The target is a DUF192 domain-containing protein from a Syntrophomonadaceae bacterium; the sequence here may be just one domain of it. The site is a set of strands offering largely nonpolar side chains, bordered by loops, one of them acidic.

Target sequence: MKSRHYAAISSKNINIGDRIATAGKFWDRFRGLLGRPGLEEGEGLLISPCWSIHCFGMKFAIDAIFLDEDFRVVSIHPDMKPGAMASNRKARCVLELKAGEAARHNIQVGEPLIIEPSTR

The binder is a nanobody (VHH), starting as: EVQLVESGGGLVQPGGSLRLSCTTSTSILNFISMGWYRQAPGKQRELVASIYRSGTTVYADSMKGRFTISRDNARNTVFLEMNNLTTEDTAVYYCNALELTDDGDLRQYWGQGTQVTVSS

A model of the two together, with the target as the first chain:
């Protein structure tokens, strides 16, 4: 995937990632993550619009955070292994982070996340 | 083409109040958020307040209780009510809109800025 844009996303006034790449409705064209050995802390992918994802072709696990149109968490799918799938019809976008990050930052269903353009 | 036009700035004495307005050329519901930033001489631009599509609001800690962000969706206008102003609030205030497009682009739009000067 080639993204010209990075976002910074925060939970409860704490940055959870400042190198969040954004990708459009055909996220399976995001080939960078499919070939990568993994995500680092601070990295992630925001797929919009999106309400369903799959991990086919991935070589590492992710945490998937489903967000509604207001950028509120509607479901959290931790530690999605390669080949896993998840969906939520209430979601309008999906945030993918390194596996374990949702728990580490205590991200909770119902909380709003804050998105800003990243300075990186 | 998105245009943001600020108004309502000016000179005010300490303890006074001002209300800033920002009118957009498109529906404000097209943006994931709209907000106000400010920049004082010699300082970096900083967030003051944001309002998300759902009406959820976020304030910088130093503005809590003194500033209120609101909107009028029918008039495509976002407001910043500023109370109990001090000289430290002197800055150029910029309207900002953030769009997450269907192509996965994160775009910012800025107004020209309106000067707020708090002085005895």
């Amino acid at each position: 995937m080639k993204s010209r844009h990075y976002a910074a996303i925060s939970s409860k006034n704490i940055n959870i990632g400042d190198r969040i790449a954004t990708a459009g409705k055909f996220w399976d064209r995001f080939r960078g993550l499919l070939g990568r050995p993994g995500l680092e802390e601070g990295e992630g992918l925001l797929i919009s619009p999106c309400w369903s994802i799959h991990c086919f072709g991935m070589k590492f696990a992710i945490d998937a955070i489903f967000l509604d149109e207001d950028f509120r968490v509607v479901s959290i799918h931790p530690d999605m292994k390669p080949g896993a799938m998840a969906s939520n019809r209430k979601a309008r976008c999906v945030l993918e982070l390194k596996a374990g990050e949702a728990a580490r930052h205590n991200i909770q269903v119902g909380e709003p996340l804050i998105i800003e353009p990243s300075t990186r | 083409e998105v245009q943001l036009v600020e108004s309502g700035g000016g000179l005010v004495q300490p303890g006074g109040s001002l209300r800033l307005s920002c009118t957009t050329s498109t529906s404000i519901l097209n943006f994931i958020s709209m907000g106000w930033y400010r920049q004082a001489p010699g300082k970096q631009r900083e967030l003051v307040a944001s309002i998300y599509r759902s009406g959820t609001t976020v304030y910088a800690d130093s503005m809590k209780g003194r500033f209120t962000i609101s909107r009028d969706n029918a008039r495509n206008t976002v407001f910043l009510e500023m109370n109990n102003l001090t000289t430290e609030d002197t800055a150029v205030y910029y309207c900002n809109a953030l769009e997450l497009t269907d192509d996965g682009d994160l775009r910012q739009y800025w107004g020209q800025g309106t000067q707020v000067t708090v002085s005895s």

All structures and binding effects described here are computed, and none has been measured. Numbering runs sequentially along each chain and follows no antibody scheme.

At the start, the binder's CDR2 lies against target F71, I114 and the acidic pair E69 and D70. CDR1 also reaches F71, while CDR3 covers target A7, T22, S48, I115 and P117. Each step mutates the running best and is compared with it.

## Step 1: I32→L/Q108→R

I32→L in CDR1 and Q108→R in CDR3 are together predicted to strengthen binding, and both carry forward. The leucine rests on target I115, where isoleucine met F71. The arginine keeps glutamine's contact with target P117 and adds a salt bridge to E116. Binder Y52 also gains a hydrogen bond to target E116, and binder R53 a salt bridge to target D70. Better charge pairing may explain the gain, though neither mutation is isolated here.

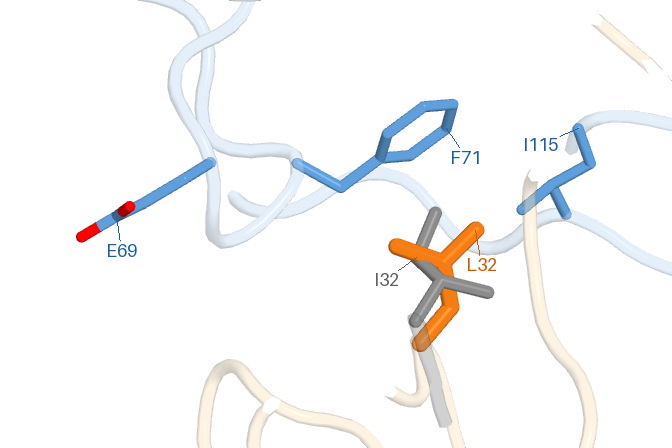
Binder I32→L with target E69, F71 and I115; in close-ups the old side chain is gray, the new one orange and target residues blue. Dashes in these pictures mark polar contacts in a single prediction; the text follows the consensus of the predictions, so the two can differ.

## Step 2: S54→R/D103→Y

Computed binding goes up with S54→R in CDR2 and D103→Y in CDR3, giving a new running best. Serine offered only a backbone hydrogen bond to target R72. Arginine lies along target E69 and D70, forming a salt bridge with the first and a backbone hydrogen bond with the second. The tyrosine gives up aspartate's backbone bond to target G24 and only grazes G24 and K25. A positive charge beside the acidic loop is a plausible benefit, but the credit belongs to the pair.

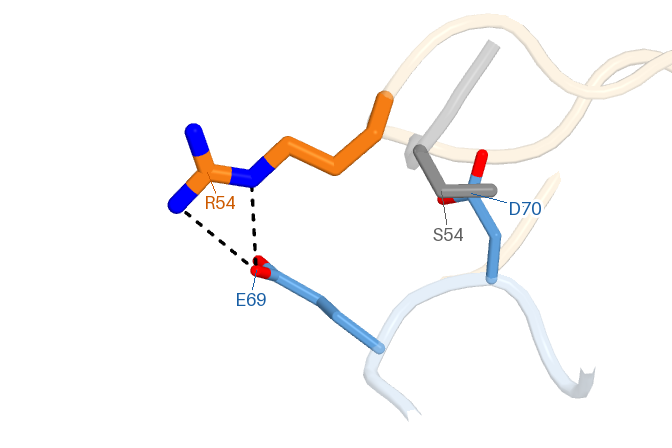
Binder S54→R with target E69 and D70, the old binder laid onto the new pose.

## Step 3: V58→L

V58→L in CDR2 is disfavored by the calculation and is dropped. Both side chains sit on target P112 and I114, but with leucine present, binder L47 loses target I114 and binder T56 loses target P112. The extra bulk may crowd its neighbors off this patch.

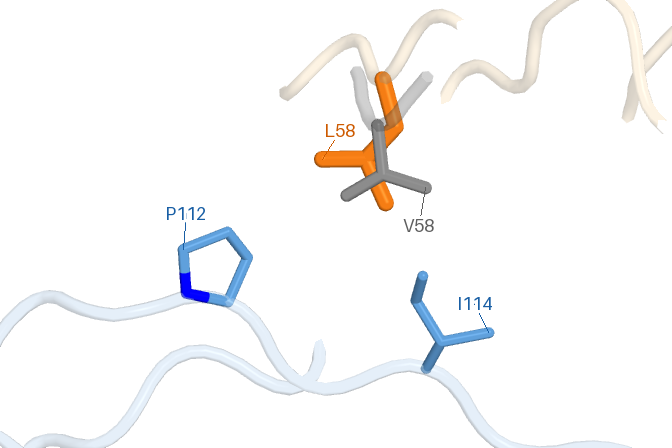
Binder V58→L with target P112 and I114.

## Step 4: I28→L/R53→K

I28→L in CDR1 and R53→K in CDR2 leave computed binding about the same, so the running best stays. Binder position 28 has no lasting contact with the target in either form. Lysine reproduces arginine's salt bridge to target E69 and backbone bond to D70, which suggests that either positive side chain serves.

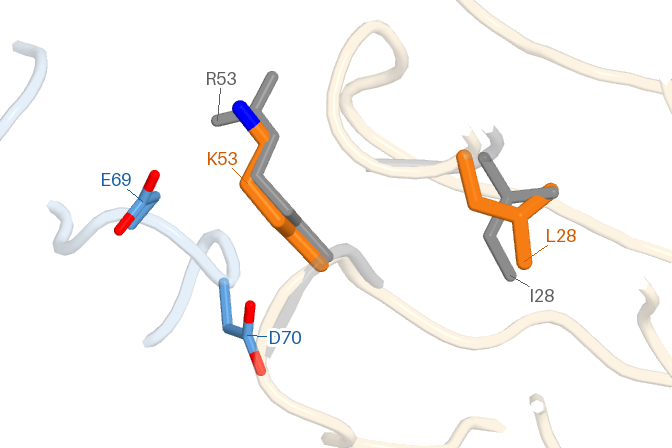
Binder I28→L/R53→K with target E69 and D70.

## Step 5: T56→D/L106→N

T56→D in CDR2 with L106→N in CDR3 is predicted to weaken binding greatly, and neither is kept. Threonine hydrogen-bonded to target D70 and R72; aspartate loses those bonds and merely brushes P112 and I114. Leucine lay against target A7, I115 and P117, whereas asparagine makes only glancing contacts. Either could be costly, since one puts an acid near the acidic loop and the other takes a hydrophobic side chain off a nonpolar surface.

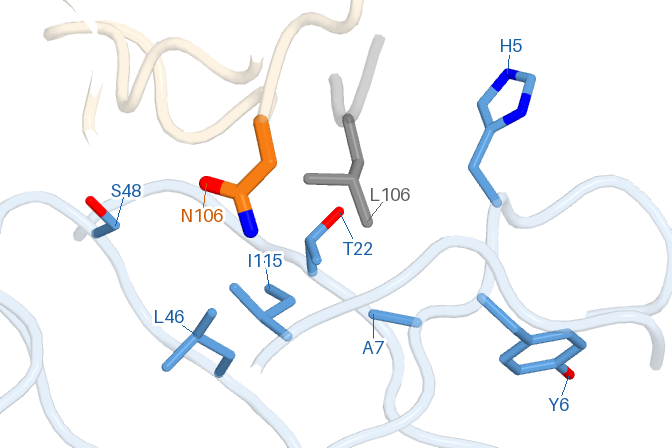
Binder L106→N with target H5, Y6, A7, T22, L46, S48 and I115.

## Step 6: L32→I

Reverting CDR1 with L32→I is computed to be roughly neutral, and leucine stays. In this background both isomers rest on target F71, so the position of the branch seems to matter little.

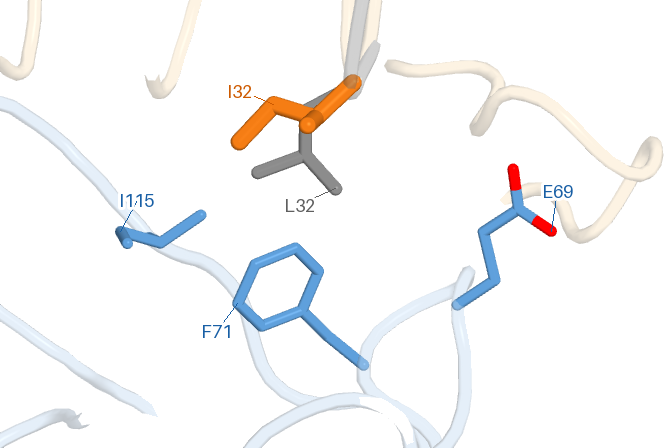
Binder L32→I with target E69, F71 and I115.

## Step 7: V58→R

Computed binding goes down sharply with V58→R in CDR2, which is discarded. Arginine reaches the backbone of target D70 and L113, but it loses valine's contact with I114 and brings positive charge close to target R72. Binder Y52 and G55 lose their own hydrogen bonds to target L113 and D70, respectively. Along with step 3, this suggests that the spot suits a compact nonpolar side chain.

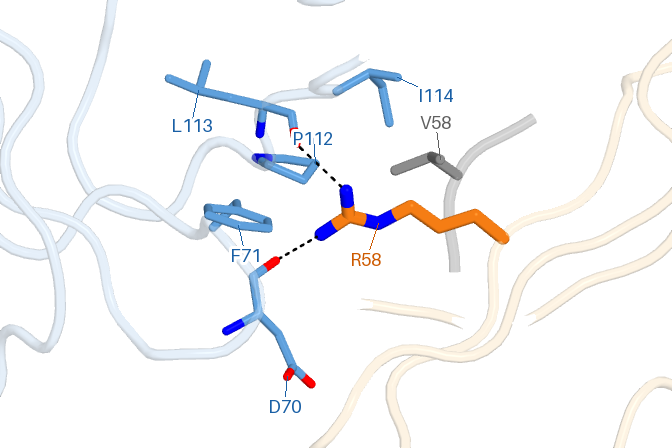
Binder V58→R with target D70, F71, P112, L113 and I114.

## Step 8: R54→H/G104→S

R54→H in CDR2 plus G104→S in CDR3 is computed to be unfavorable and is not kept. The binder shifts on the target. Histidine loses the salt bridge to target E69 and settles against D70, F71, R72 and P112. Serine trades glycine's backbone bond to target T22 for bonds to R29 and S48. The new contacts apparently fail to make up for the old arrangement, and either mutation could drive the shift.

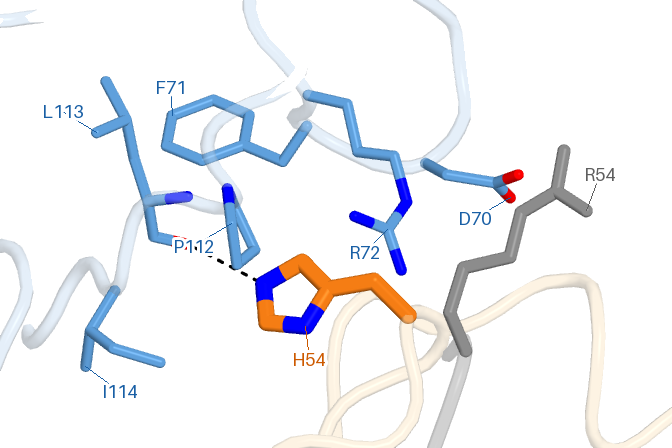
Binder R54→H with target D70, F71, R72, P112, L113 and I114, the old binder laid onto the new pose.

## Step 9: L100→H/G104→T

The calculation disfavors the CDR3 pair L100→H/G104→T, leaving the running best unchanged. Leucine leaned on target S48, while histidine finds no stable partner. Threonine touches target A23 but lacks glycine's backbone bond to T22, and binder D102 loses its backbone pairing with target K25. The loop may depend on glycine's flexibility, leucine's packing or both.

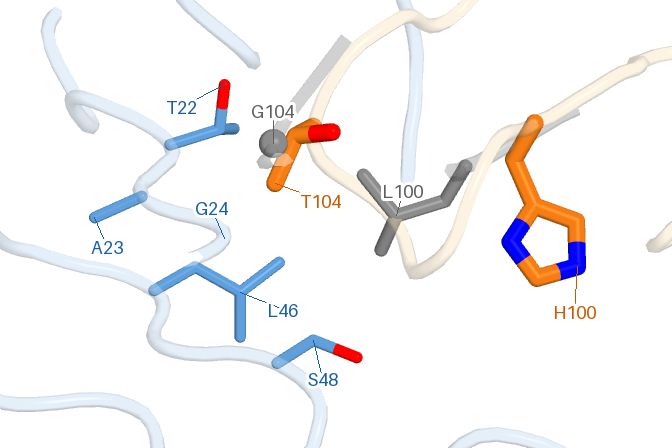
Binder L100→H/G104→T with target T22, A23, G24, L46 and S48.

## Step 10: R108→Q

R108→Q, a reversion in CDR3, is predicted to strengthen binding and joins the running best. By now the arginine lies against target E116 and P117 without the salt bridge of step 1. Glutamine keeps the P117 contact. Elsewhere, binder Y52 gains packing and a hydrogen bond at target I115, and the backbone of binder Y59 bonds to target N13, although binder R54 loses its salt bridge. The benefit may come from better seating of CDR2, as the local contacts do not explain it.

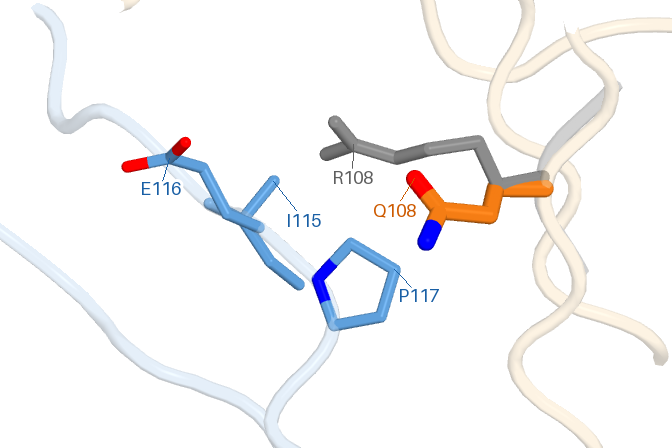
Binder R108→Q with target I115, E116 and P117.

## Step 11: L100→M/Q108→R

With L100→M/Q108→R in CDR3, computed binding goes down, and both are dropped. Methionine only skims target L46, S48 and I115, where leucine sat against T22 and S48. Arginine, like glutamine, contacts target P117. Undoing step 10 could account for the decline by itself, so the cost of methionine is uncertain.

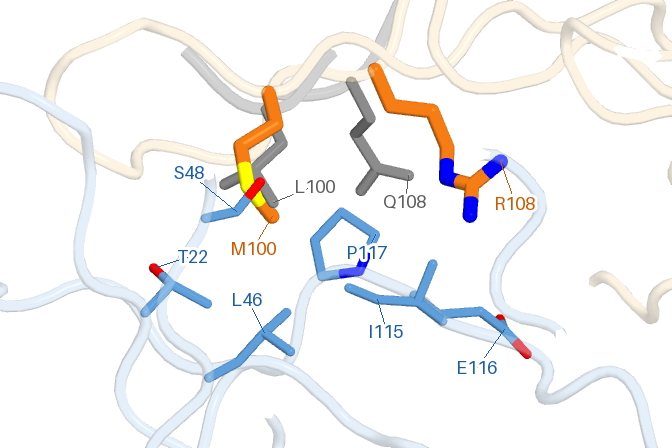
Binder L100→M/Q108→R with target T22, L46, S48, I115, E116 and P117.

## Step 12: Y103→E

Y103→E in CDR3 makes little difference to predicted binding and is not adopted. Tyrosine now lies on target K25 and F26, while glutamate just grazes G24. Binder R54 regains its salt bridge to target E69. Either the ring contributes little or the restored bridge offsets its loss.

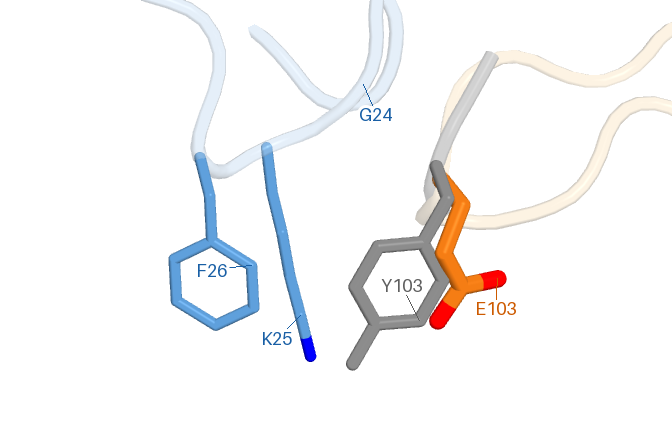
Binder Y103→E with target G24, K25 and F26.

## Step 13: T56→K/G104→L

T56→K in CDR2 with G104→L in CDR3 is strongly disfavored by the calculation and is discarded. The variant cannot be placed reliably on the target, so its contacts are unknown. It removes the threonine that bonded to target D70 and R72 and the glycine whose backbone bonded to T22. Large side chains may fit poorly at one or both positions.

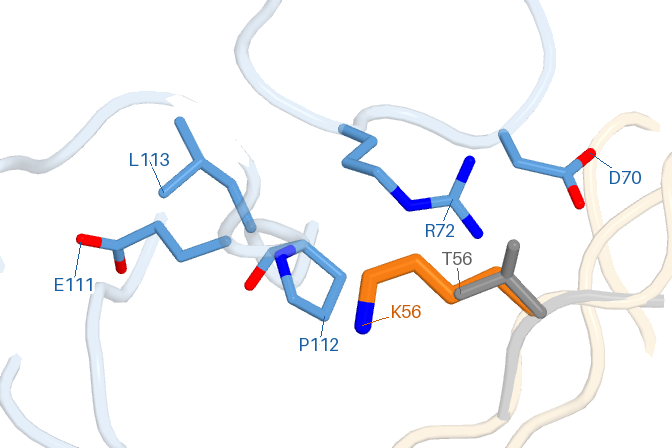
Binder T56→K with target D70, R72, E111, P112 and L113, the variant laid onto the earlier design's pose.

## Step 14: L29→S/R53→K

Computed binding holds about level with L29→S in CDR1 and R53→K in CDR2, and the running best stands. Neither residue at binder position 29 engages the target steadily. Lysine keeps the backbone bond to target D70 but this time loses the salt bridge to E69. Binder R54 picks up that bridge, so the adjacent positive residues may cover for each other.

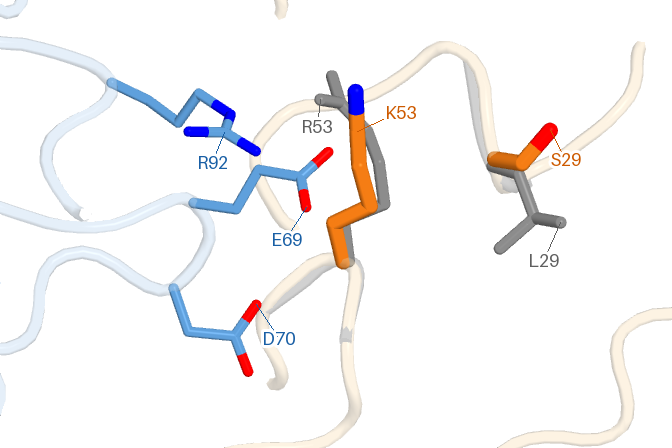
Binder L29→S/R53→K with target E69, D70 and R92.

## Step 15: L106→E

L106→E in CDR3 is predicted to weaken binding severely and is rejected. Leucine covered target A7, I115 and P117, and no dependable model of the complex emerges with glutamate. This mutation stands alone, so the loss traces to binder position 106, probably because burying a charge against a nonpolar patch is expensive.

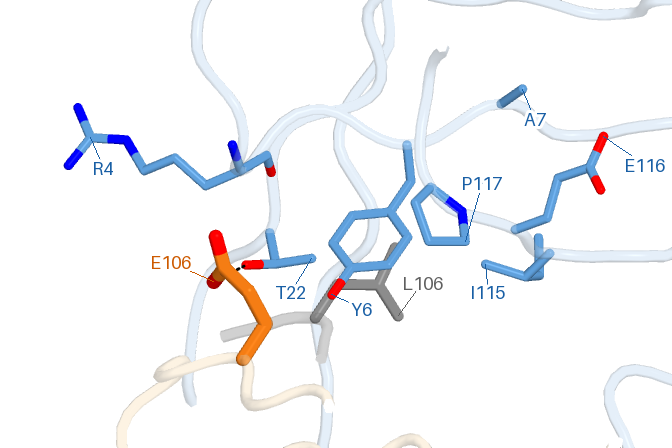
Binder L106→E with target R4, Y6, A7, T22, I115, E116 and P117.

## Step 16: R54→S/Y59→N

The CDR2 pair R54→S/Y59→N is computed to be highly unfavorable and is not carried forward. Arginine lay along target E69 and D70, whereas serine scarcely reaches D70 and R72. Asparagine loses the backbone bond that tyrosine made to target N13. The binder's framework also lets go, Y37 leaving target E116 and L47 leaving target I114. The whole face seems to loosen, though the share of each mutation is unknown.

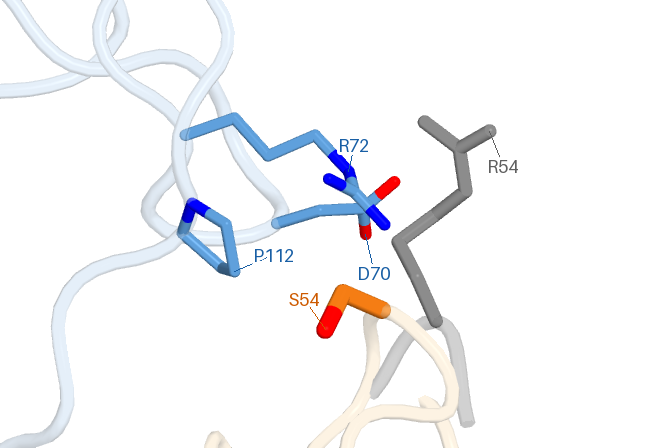
Binder R54→S with target D70, R72 and P112, the old binder laid onto the new pose.

## Step 17: L106→V

L106→V in CDR3 leaves predicted binding about where it was, and leucine is retained. Valine exchanges the contacts with target A7, I115 and P117 for packing against T22 and a backbone pairing with R4. Set beside the asparagine and glutamate variants, this suggests that nonpolar character matters more here than exact shape.

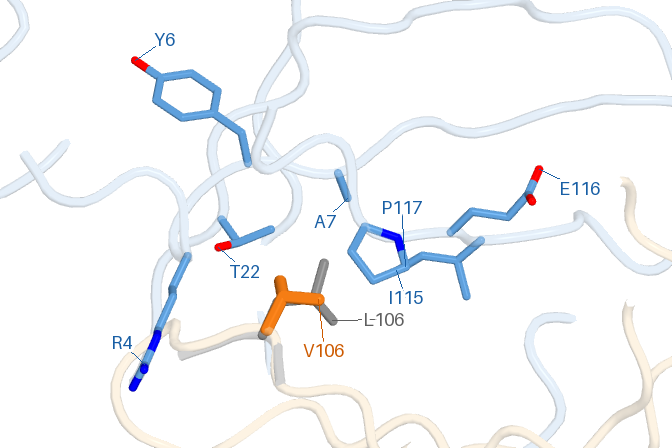
Binder L106→V with target R4, Y6, A7, T22, I115, E116 and P117.

## The final design

The overall best is the design from step 10: EVQLVESGGGLVQPGGSLRLSCTTSTSILNFLSMGWYRQAPGKQRELVASIYRRGTTVYADSMKGRFTISRDNARNTVFLEMNNLTTEDTAVYYCNALELTDYGDLRQYWGQGTQVTVSS

It carries I32→L/S54→R/D103→Y, with position 108 back at glutamine. Its predicted binding is far stronger than that of the starting design, and its interface is modelled with confidence.

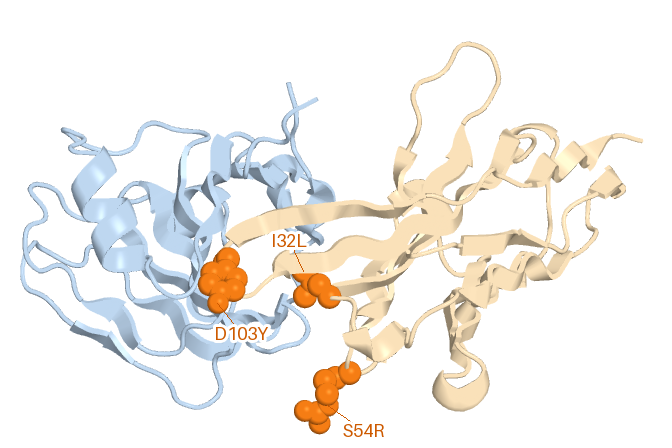
The whole final complex, target pale blue and binder pale orange, with side chains that differ from the start as orange spheres.

## What this target wants

The predictions favor a CDR2 that meets the target's acidic E69 and D70 with positive side chains and backbone hydrogen bonds. Binder position 53 accepts arginine or lysine. Arginine at 54 and threonine at 56 appear preferred, although both were only changed alongside other mutations. Binder position 58 is best kept as a compact valine on target P112 and I114: leucine is disfavored there, and arginine strongly so. Binder Y52, on target F71 and I115, and framework Y37 and L47 complete this face but were never varied.

In CDR3, the predictions favor an aliphatic residue at binder position 106, either leucine or valine, and argue strongly against glutamate. Paired mutations also support keeping binder L100 and G104 near target T22 and S48. Glutamine is favored over arginine at 108 in the final background. Binder positions 28, 29, 32 and 103 tolerate the substitutions tried. The main things to avoid are extra bulk at 58 or 104, and charge at 56, 58 or 106.